User: The target is ubiquitin-like protein 5: MIEVVCNDRLGKKVLVKCNTDDTIGDLKKLIAAQTGTHWNKIVLKKWYTIFKDHVSLGDYEIHDGMNLELYYQ

The starting nanobody, numbered sequentially along its chain, is: AVQLQASGGGFVQPGGSLRLSCAASGFTDVIYAMGWFRQAPGKEREFVSAIRWDDGSTYYADSVKGRFTISRDNSKNTVYLQMNSLRAEDTATYYCAAKLTSNSYVPDEDRYFYWGQGTQVTVSS

In silico complex, binder last:
């Protein structure tokens, strides 16, 4: 169990409890349930990396407390 | 958010049957699995049964295999638990829960983040 911090362009933080074996697609679904946004409208980034849906959080080395950038398309 | 409404509990004699229903509403497109957990007074909550939304795979605790059947209405976001051959040991509050993540261990209670209020099942003569 880890908690990631997803920051949107308006400065809003979405705190999401998840697991490192979850995929980015799974994380998008957790965000969607909290925010009322369709999960396929969500883009997650960190610096120059746009996270791909089928890759696990652990494979991207996403850890507890890490800040991710949250965009809606 | 996902909202879950459980119903169908009641009083039944040993050997009797009950059917529980759990209706999901809200952002239900993100549900990966729905299941049932139960808690008797003074006991820890335990897994009962679950069904995956994508392929219909079913999961049962050993204590209920052969007696309980989980099913889903394909046209609805509703899960059913048919409970047959009920025993006094099945007396508990039954909770419906939803799992959104696709990780492999469906019975793991810690992976269910949305829970209904529960419905009481009492098996007594």
């Amino acid at each position: 169990m880890i908690e990631v911090v997803c920051n949107d362009r308006l400065g809003k933080k979405v705190l999401v409890k998840c697991n490192t074996d979850d995929t980015i697609g799974d994380l998008k679904k957790l965000i969607a349930a909290q925010t009322g946004t369709h999960w396929n409208k969500i883009v997650l980034k960190k610096w120059y990396t746009i996270f791909k849906d089928h890759v696990s959080l652990g494979d991207y080395e996403i850890h507890d407390g890490m800040n991710l950038e949250l965009y809606y398309q | 958010a996902v909202q879950l409404q459980a119903s169908g509990g009641g009083f039944v004699q040993p050997g009797g049957s009950l059917r529980l229903s759990c209706a999901a509403s809200g952002f239900t497109d993100v549900i990966y699995a729905m299941g049932w957990f139960r808690q008797a007074p003074g006991k820890e909550r335990e897994f009962v049964s679950a069904i995956r939304w994508d392929d219909g795979s079913t999961y049962y605790a050993d204590s209920v295999k052969g007696r309980f059947t989980i099913s889903r209405d394909n046209s609805k976001n509703t899960v059913y638990l048919q409970m047959n051959s009920l025993r006094a040991e099945d007396t508990a509050t039954y909770y419906c829960a939803a799992k959104l993540t696709s990780n492999s261990y469906v019975p793991d209670e810690d992976r269910y983040f949305y829970w209904g209020q529960g419905t009481q099942v009492t098996v007594s003569s």

Advisor: Every structure and every effect on binding described here comes from computation, not from measurement.

User: Does changing the binder's phenylalanine 113 to glutamine make it bind better?

Advisor: Yes, predicted binding goes up sharply. The starting design has no reliable placement on the target, whereas this mutant settles with Gln113, in CDR3, against target Leu30. A slimmer, more flexible side chain may fit where the ring cannot. This becomes the current lead.

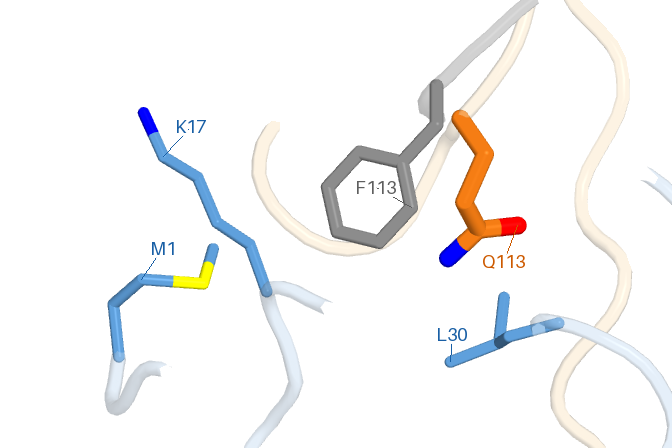
Phenylalanine 113 to glutamine, with the old side chain in gray, the new one in orange, and target Met1, Lys17 and Leu30 in blue. The close-ups each come from a single predicted structure, whose polar contacts are dashed; only those that persist from model to model count as bonds in the text.

User: How does serine 102 to isoleucine affect the bound state?

Advisor: The modelled bound state is destabilised, so the current lead stays. In CDR3, Ser102 hydrogen-bonds to target Asp26 through its backbone and its hydroxyl. Isoleucine keeps only the backbone bond, and losing the hydroxyl beside a carboxylate probably explains the cost.

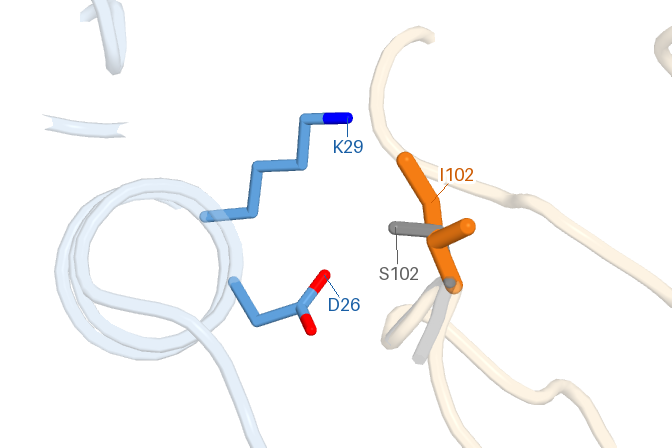
Serine 102 to isoleucine, beside target Asp26 and Lys29.

User: Explain what glutamine 113 to tyrosine does to binding.

Advisor: It greatly impairs predicted binding. Gln113 rests on target Leu30, but with tyrosine the binder has no dependable pose. That echoes the original phenylalanine and suggests that an aromatic ring is too bulky here. Glutamine stays.

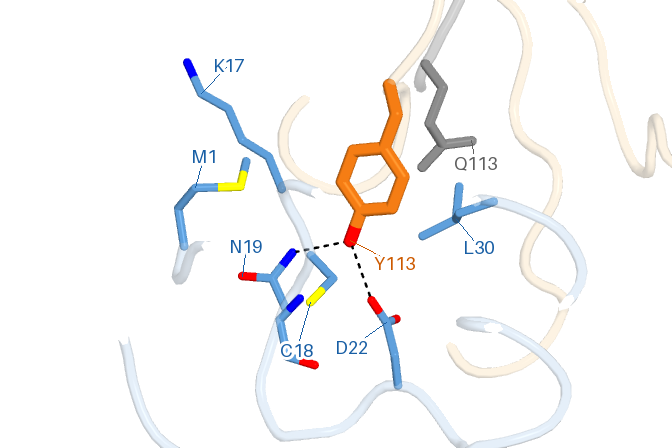
Glutamine 113 to tyrosine, among target residues including Asn19, Asp22 and Leu30.

User: Is glutamine 113 to alanine tolerated without loss of affinity?

Advisor: No, predicted affinity drops, and the edit is discarded. Alanine only grazes target Leu30, which glutamine lies against. The position seems to need enough length to reach that leucine, so simply removing bulk falls short.

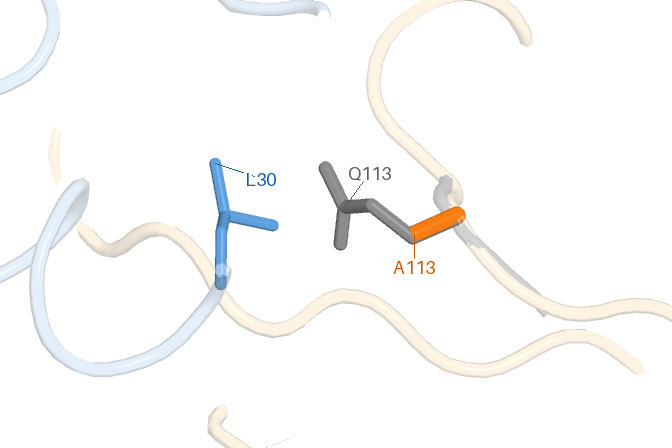
Glutamine 113 to alanine, next to target Leu30.

User: Does the mutant with tyrosine 105 to aspartate and valine 106 to leucine lose or gain affinity?

Advisor: It gains predicted affinity and becomes the current lead, carrying both edits. Neither CDR3 position touches the target consistently, before or after. Nearby, binder Asn103 trades a hydrogen bond to the backbone of target Asp21 for one to target Asp22. The effect may be indirect, through loop shape, and neither edit can be credited alone.

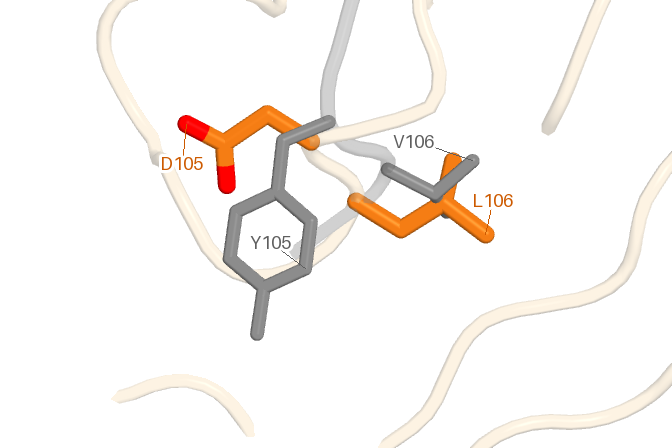
Tyrosine 105 to aspartate and valine 106 to leucine, with no target residue close enough to draw.

User: Give a verdict on tyrosine 114 to phenylalanine: tighter, looser or the same?

Advisor: Much looser, by prediction, so Tyr114 stays in CDR3. Tyrosine sits against target Ala33; phenylalanine also reaches target Leu30, but the binder shifts. Binder Ala1 loses its backbone hydrogen bond with target Ala33, and binder Phe27 leaves target Ala32 and Ala33. New contacts from binder Val2 to target Ala33, and from binder Thr28 to target Gly36 and Thr37, apparently fail to compensate. The hydroxyl may help hold the pose, though it has no evident target partner.

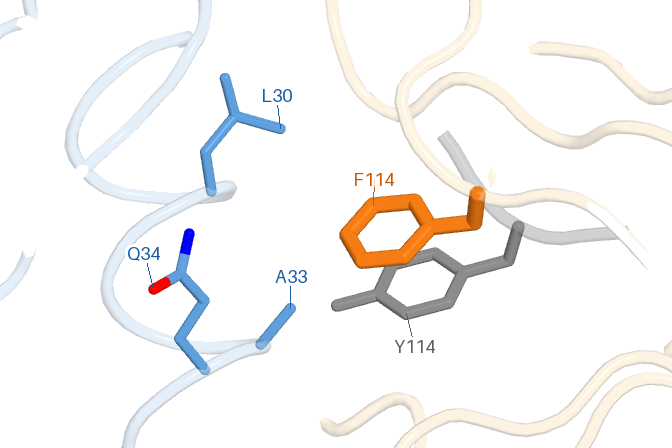
Tyrosine 114 to phenylalanine, near target Leu30, Ala33 and Gln34.

User: Do tyrosine 32 to asparagine and aspartate 110 to lysine together improve binding?

Advisor: No, computed binding stays about the same, and neither edit is kept. Position 32, in CDR1, has no lasting target contact with either side chain. Position 110, in CDR3, only brushes target Met1 whichever charge it carries. Both appear peripheral to the interface.

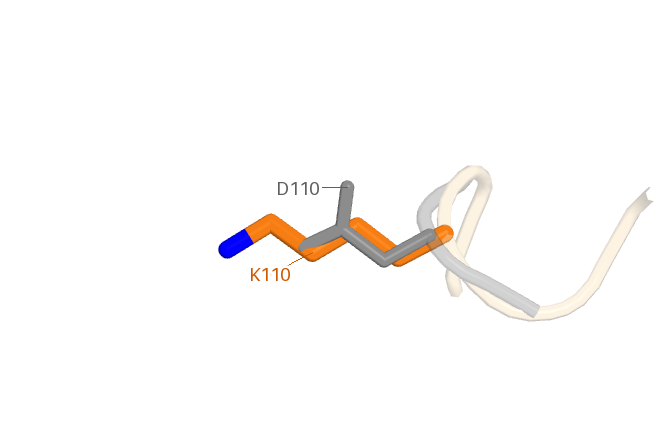
Aspartate 110 to lysine, with no target residue near enough to show.

User: How would you characterise the bound state after threonine 101 to alanine and serine 102 to threonine?

Advisor: It is predicted to be strongly destabilised, so the current lead stands. Binder Thr101 nestles among target Asp22, Asp26 and Leu30, while Ser102 bonds to that same Asp26. The mutant has no convincing placement. Alanine may give up packing, and threonine's extra methyl may crowd position 102, but these effects cannot be separated.

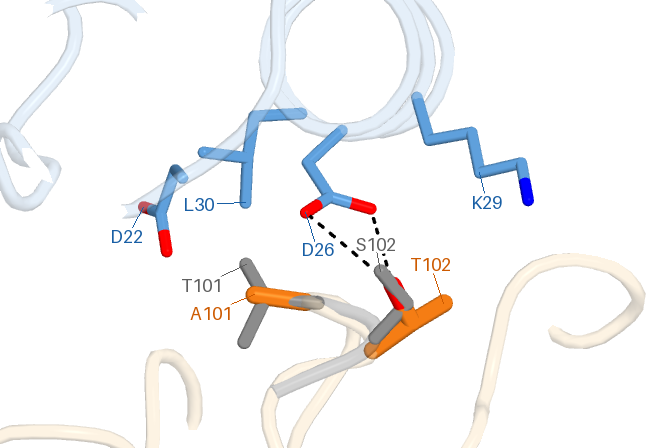
Threonine 101 to alanine and serine 102 to threonine, with target Asp22, Asp26, Lys29 and Leu30.

User: What does phenylalanine 27 to serine do to binding?

Advisor: It enhances predicted binding, and this mutant becomes the current lead. In CDR1, Phe27 spreads across target Ala32, Ala33, Gly36 and Thr37. Serine retains only Ala33, but binder Val30 now meets target Trp39. Removing the ring plausibly lets the loop settle into a more useful hydrophobic contact.

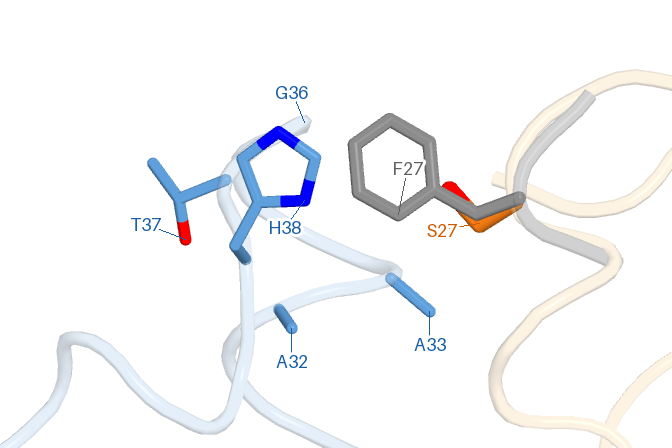
Phenylalanine 27 to serine, by target Ala32, Ala33, Gly36, Thr37 and His38.

User: Is arginine 111 to lysine tolerated without losing affinity?

Advisor: No, computed affinity falls, so arginine stays. Arg111, in CDR3, leans on target Asn19 and forms salt bridges with target Asp21 and Asp22. Lysine keeps the Asn19 contact but loses the bridges despite its positive charge. Arginine's longer reach and broad guanidinium group probably matter.

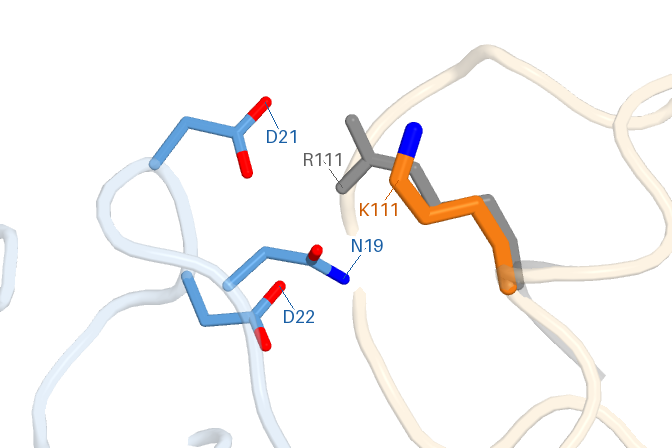
Arginine 111 to lysine, with target Asn19, Asp21 and Asp22.

User: With leucine 100 to phenylalanine and asparagine 103 to tyrosine, is affinity gained or lost?

Advisor: A large loss is predicted, and both CDR3 edits are dropped. In the current lead, Leu100 makes a hydrophobic contact with target Leu30, while Asn103 only skims target Asp21 and Asp22. The mutant cannot be placed reliably. Either new ring could crowd the interface.

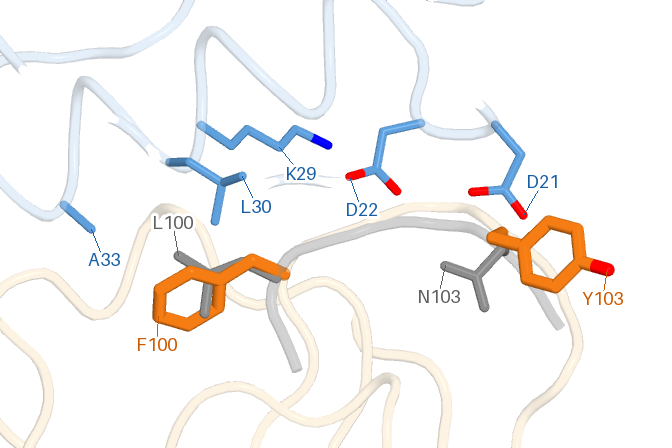
Leucine 100 to phenylalanine and asparagine 103 to tyrosine, near target residues including Asp21, Asp22 and Leu30.

User: Tighter, looser or the same for arginine 111 to phenylalanine?

Advisor: Far looser in the prediction, leaving the current lead unchanged. The ring still lies against target Asn19 but cannot form salt bridges with Asp21 and Asp22. An uncharged, hydrophobic group seems poorly matched to this acidic target loop.

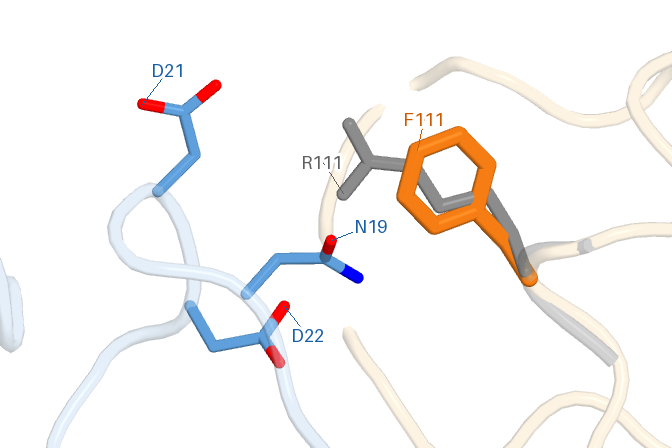
Arginine 111 to phenylalanine, beside target Asn19, Asp21 and Asp22.

User: Does valine 30 to aspartate make the binder bind better?

Advisor: No, it is expected to bind much worse, so valine stays. Val30, in CDR1, tucks against target Lys29 and Trp39. Aspartate hydrogen-bonds to Trp39 instead, while binder Ser27 and Tyr114 lose target Ala33, and binder Leu100 loses target Leu30. Nonpolar packing here seems to support the wider interface in a way the new bond cannot.

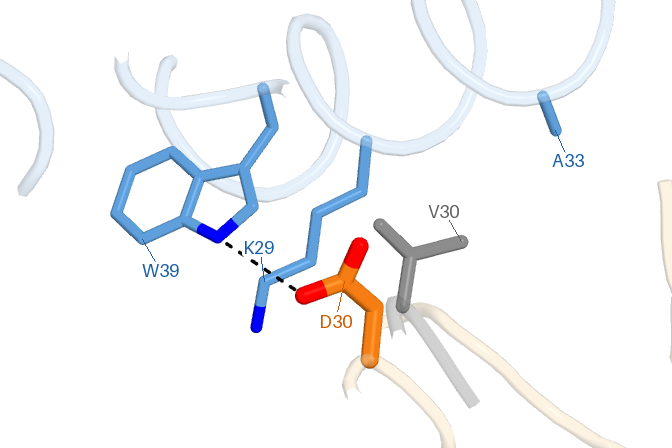
Valine 30 to aspartate, with target Lys29, Ala33 and Trp39.

User: What is the impact of serine 102 to glycine plus glutamine 113 to valine on the bound state?

Advisor: The computed bound state is severely destabilised, and neither edit is kept. Ser102 bonds to target Asp26 and Gln113 meets target Leu30, whereas the mutant has no well-defined pose. Glycine lacks the hydroxyl and valine is shorter than glutamine, so either or both could be responsible.

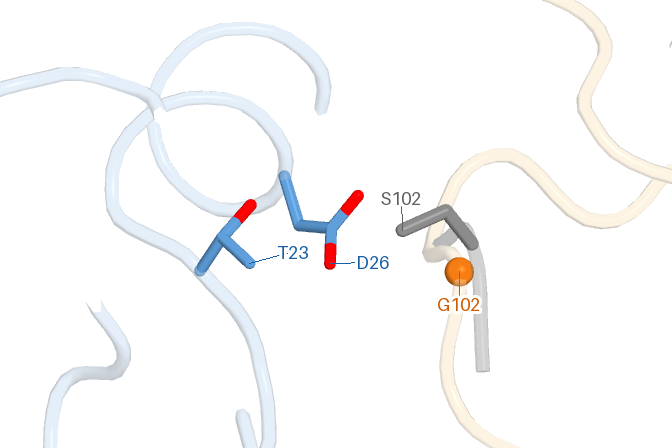
Serine 102 to glycine, near target Thr23 and Asp26.

User: Explain what threonine 101 to lysine with aspartate 110 to isoleucine does.

Advisor: The pair badly impairs modelled binding, so the current lead holds. Thr101 fits among target Asp22, Asp26 and Leu30, and Asp110 hardly reaches target Met1; after the edits, no trustworthy pose emerges. Lysine may be too long for threonine's niche despite the nearby acids, although isoleucine could also contribute.

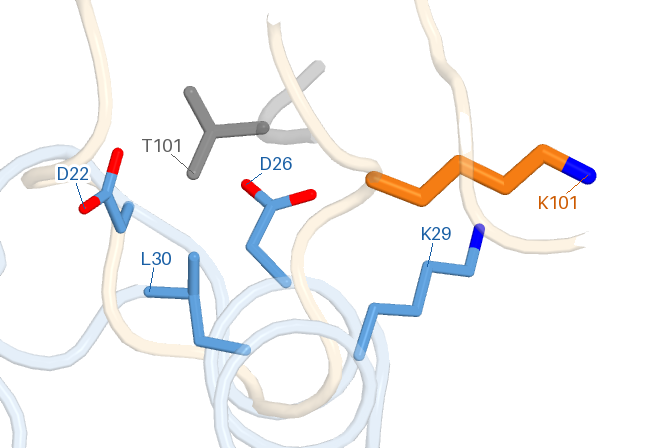
Threonine 101 to lysine, laid onto the earlier design's pose, with target Asp22, Asp26, Lys29 and Leu30.

User: Are valine 30 to arginine and arginine 111 to tyrosine tolerated together?

Advisor: No, predicted affinity falls steeply, and both are discarded. The current lead has Val30 against target Lys29 and Trp39, and Arg111 paired with target Asp21 and Asp22. The mutant finds no clear binding position. It adds charge at a packing site and removes it from a salt-bridging one, and either could hurt.

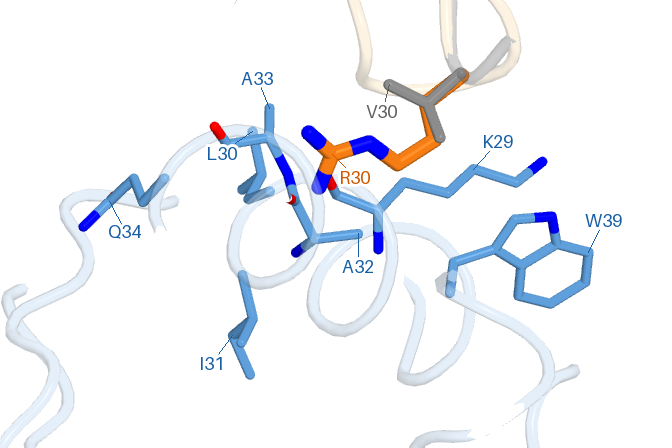
Valine 30 to arginine, laid onto the earlier design's pose, near target residues including Lys29, Ala33 and Trp39.

User: Does arginine 111 to threonine lose or gain affinity relative to the current lead?

Advisor: It loses a great deal of predicted affinity, so Arg111 remains. Threonine scarcely reaches target Asn19, and the salt bridges to target Asp21 and Asp22 disappear. A short, neutral side chain apparently cannot stand in for arginine, even when polar.

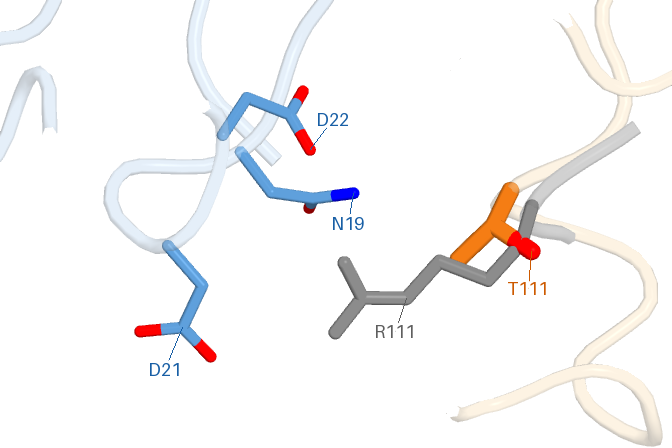
Arginine 111 to threonine, alongside target Asn19, Asp21 and Asp22.

User: Give a verdict on serine 27 to leucine: tighter, looser or the same?

Advisor: Looser, as modelled, and serine stays. Leucine keeps the contact with target Ala33 and adds target Gly36. Like phenylalanine, it touches more of the target yet fares worse than serine. The contacts alone do not explain this, though a small residue seems to suit the position.

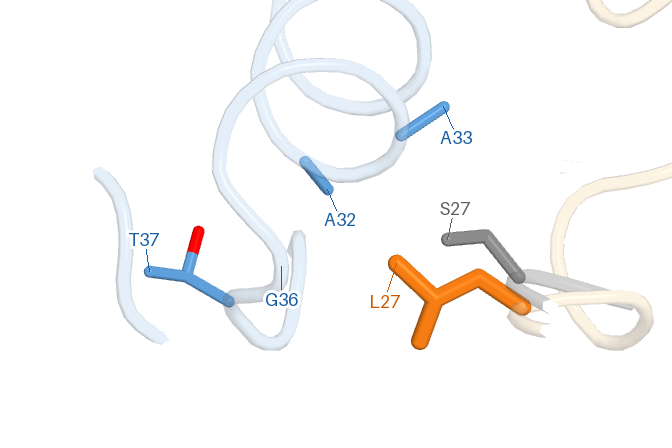
Serine 27 to leucine, by target Ala32, Ala33, Gly36 and Thr37.

User: Which design comes out best overall?

Advisor: The one combining phenylalanine 113 to glutamine, tyrosine 105 to aspartate, valine 106 to leucine and phenylalanine 27 to serine. It is predicted to bind far better than the start, with a confidently modelled interface.

Its sequence is: AVQLQASGGGFVQPGGSLRLSCAASGSTDVIYAMGWFRQAPGKEREFVSAIRWDDGSTYYADSVKGRFTISRDNSKNTVYLQMNSLRAEDTATYYCAAKLTSNSDLPDEDRYQYWGQGTQVTVSS

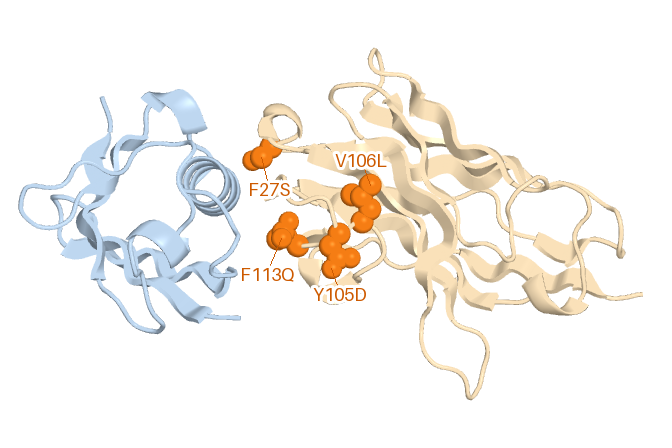
The whole final complex, with the target in pale blue, the binder in pale orange and side chains that differ from the start as orange spheres.

User: What does this target want from a binder?

Advisor: The predictions favor a CDR3 that combines specific polar contacts with compact packing. Binder position 111 calls for arginine to bridge target Asp21 and Asp22, and position 102 for serine to hydrogen-bond with target Asp26. Binder Leu100, Thr101 and Gln113 gather around Leu30 on the target's helix, with position 113 favoring reach without aromatic bulk.

Further along that helix, target Ala33 meets the binder's Tyr114, its small Ser27 and the backbone of its framework Ala1. Binder Val30 supplies a nonpolar surface for target Lys29 and Trp39.

The predictions argue against rings at binder position 113, large hydrophobic residues at 27, aspartate at 30, removing the hydroxyl at 102 or 114, and replacing Arg111, even with lysine. Edits at 100 and 101 also look risky, though that evidence comes only from paired edits.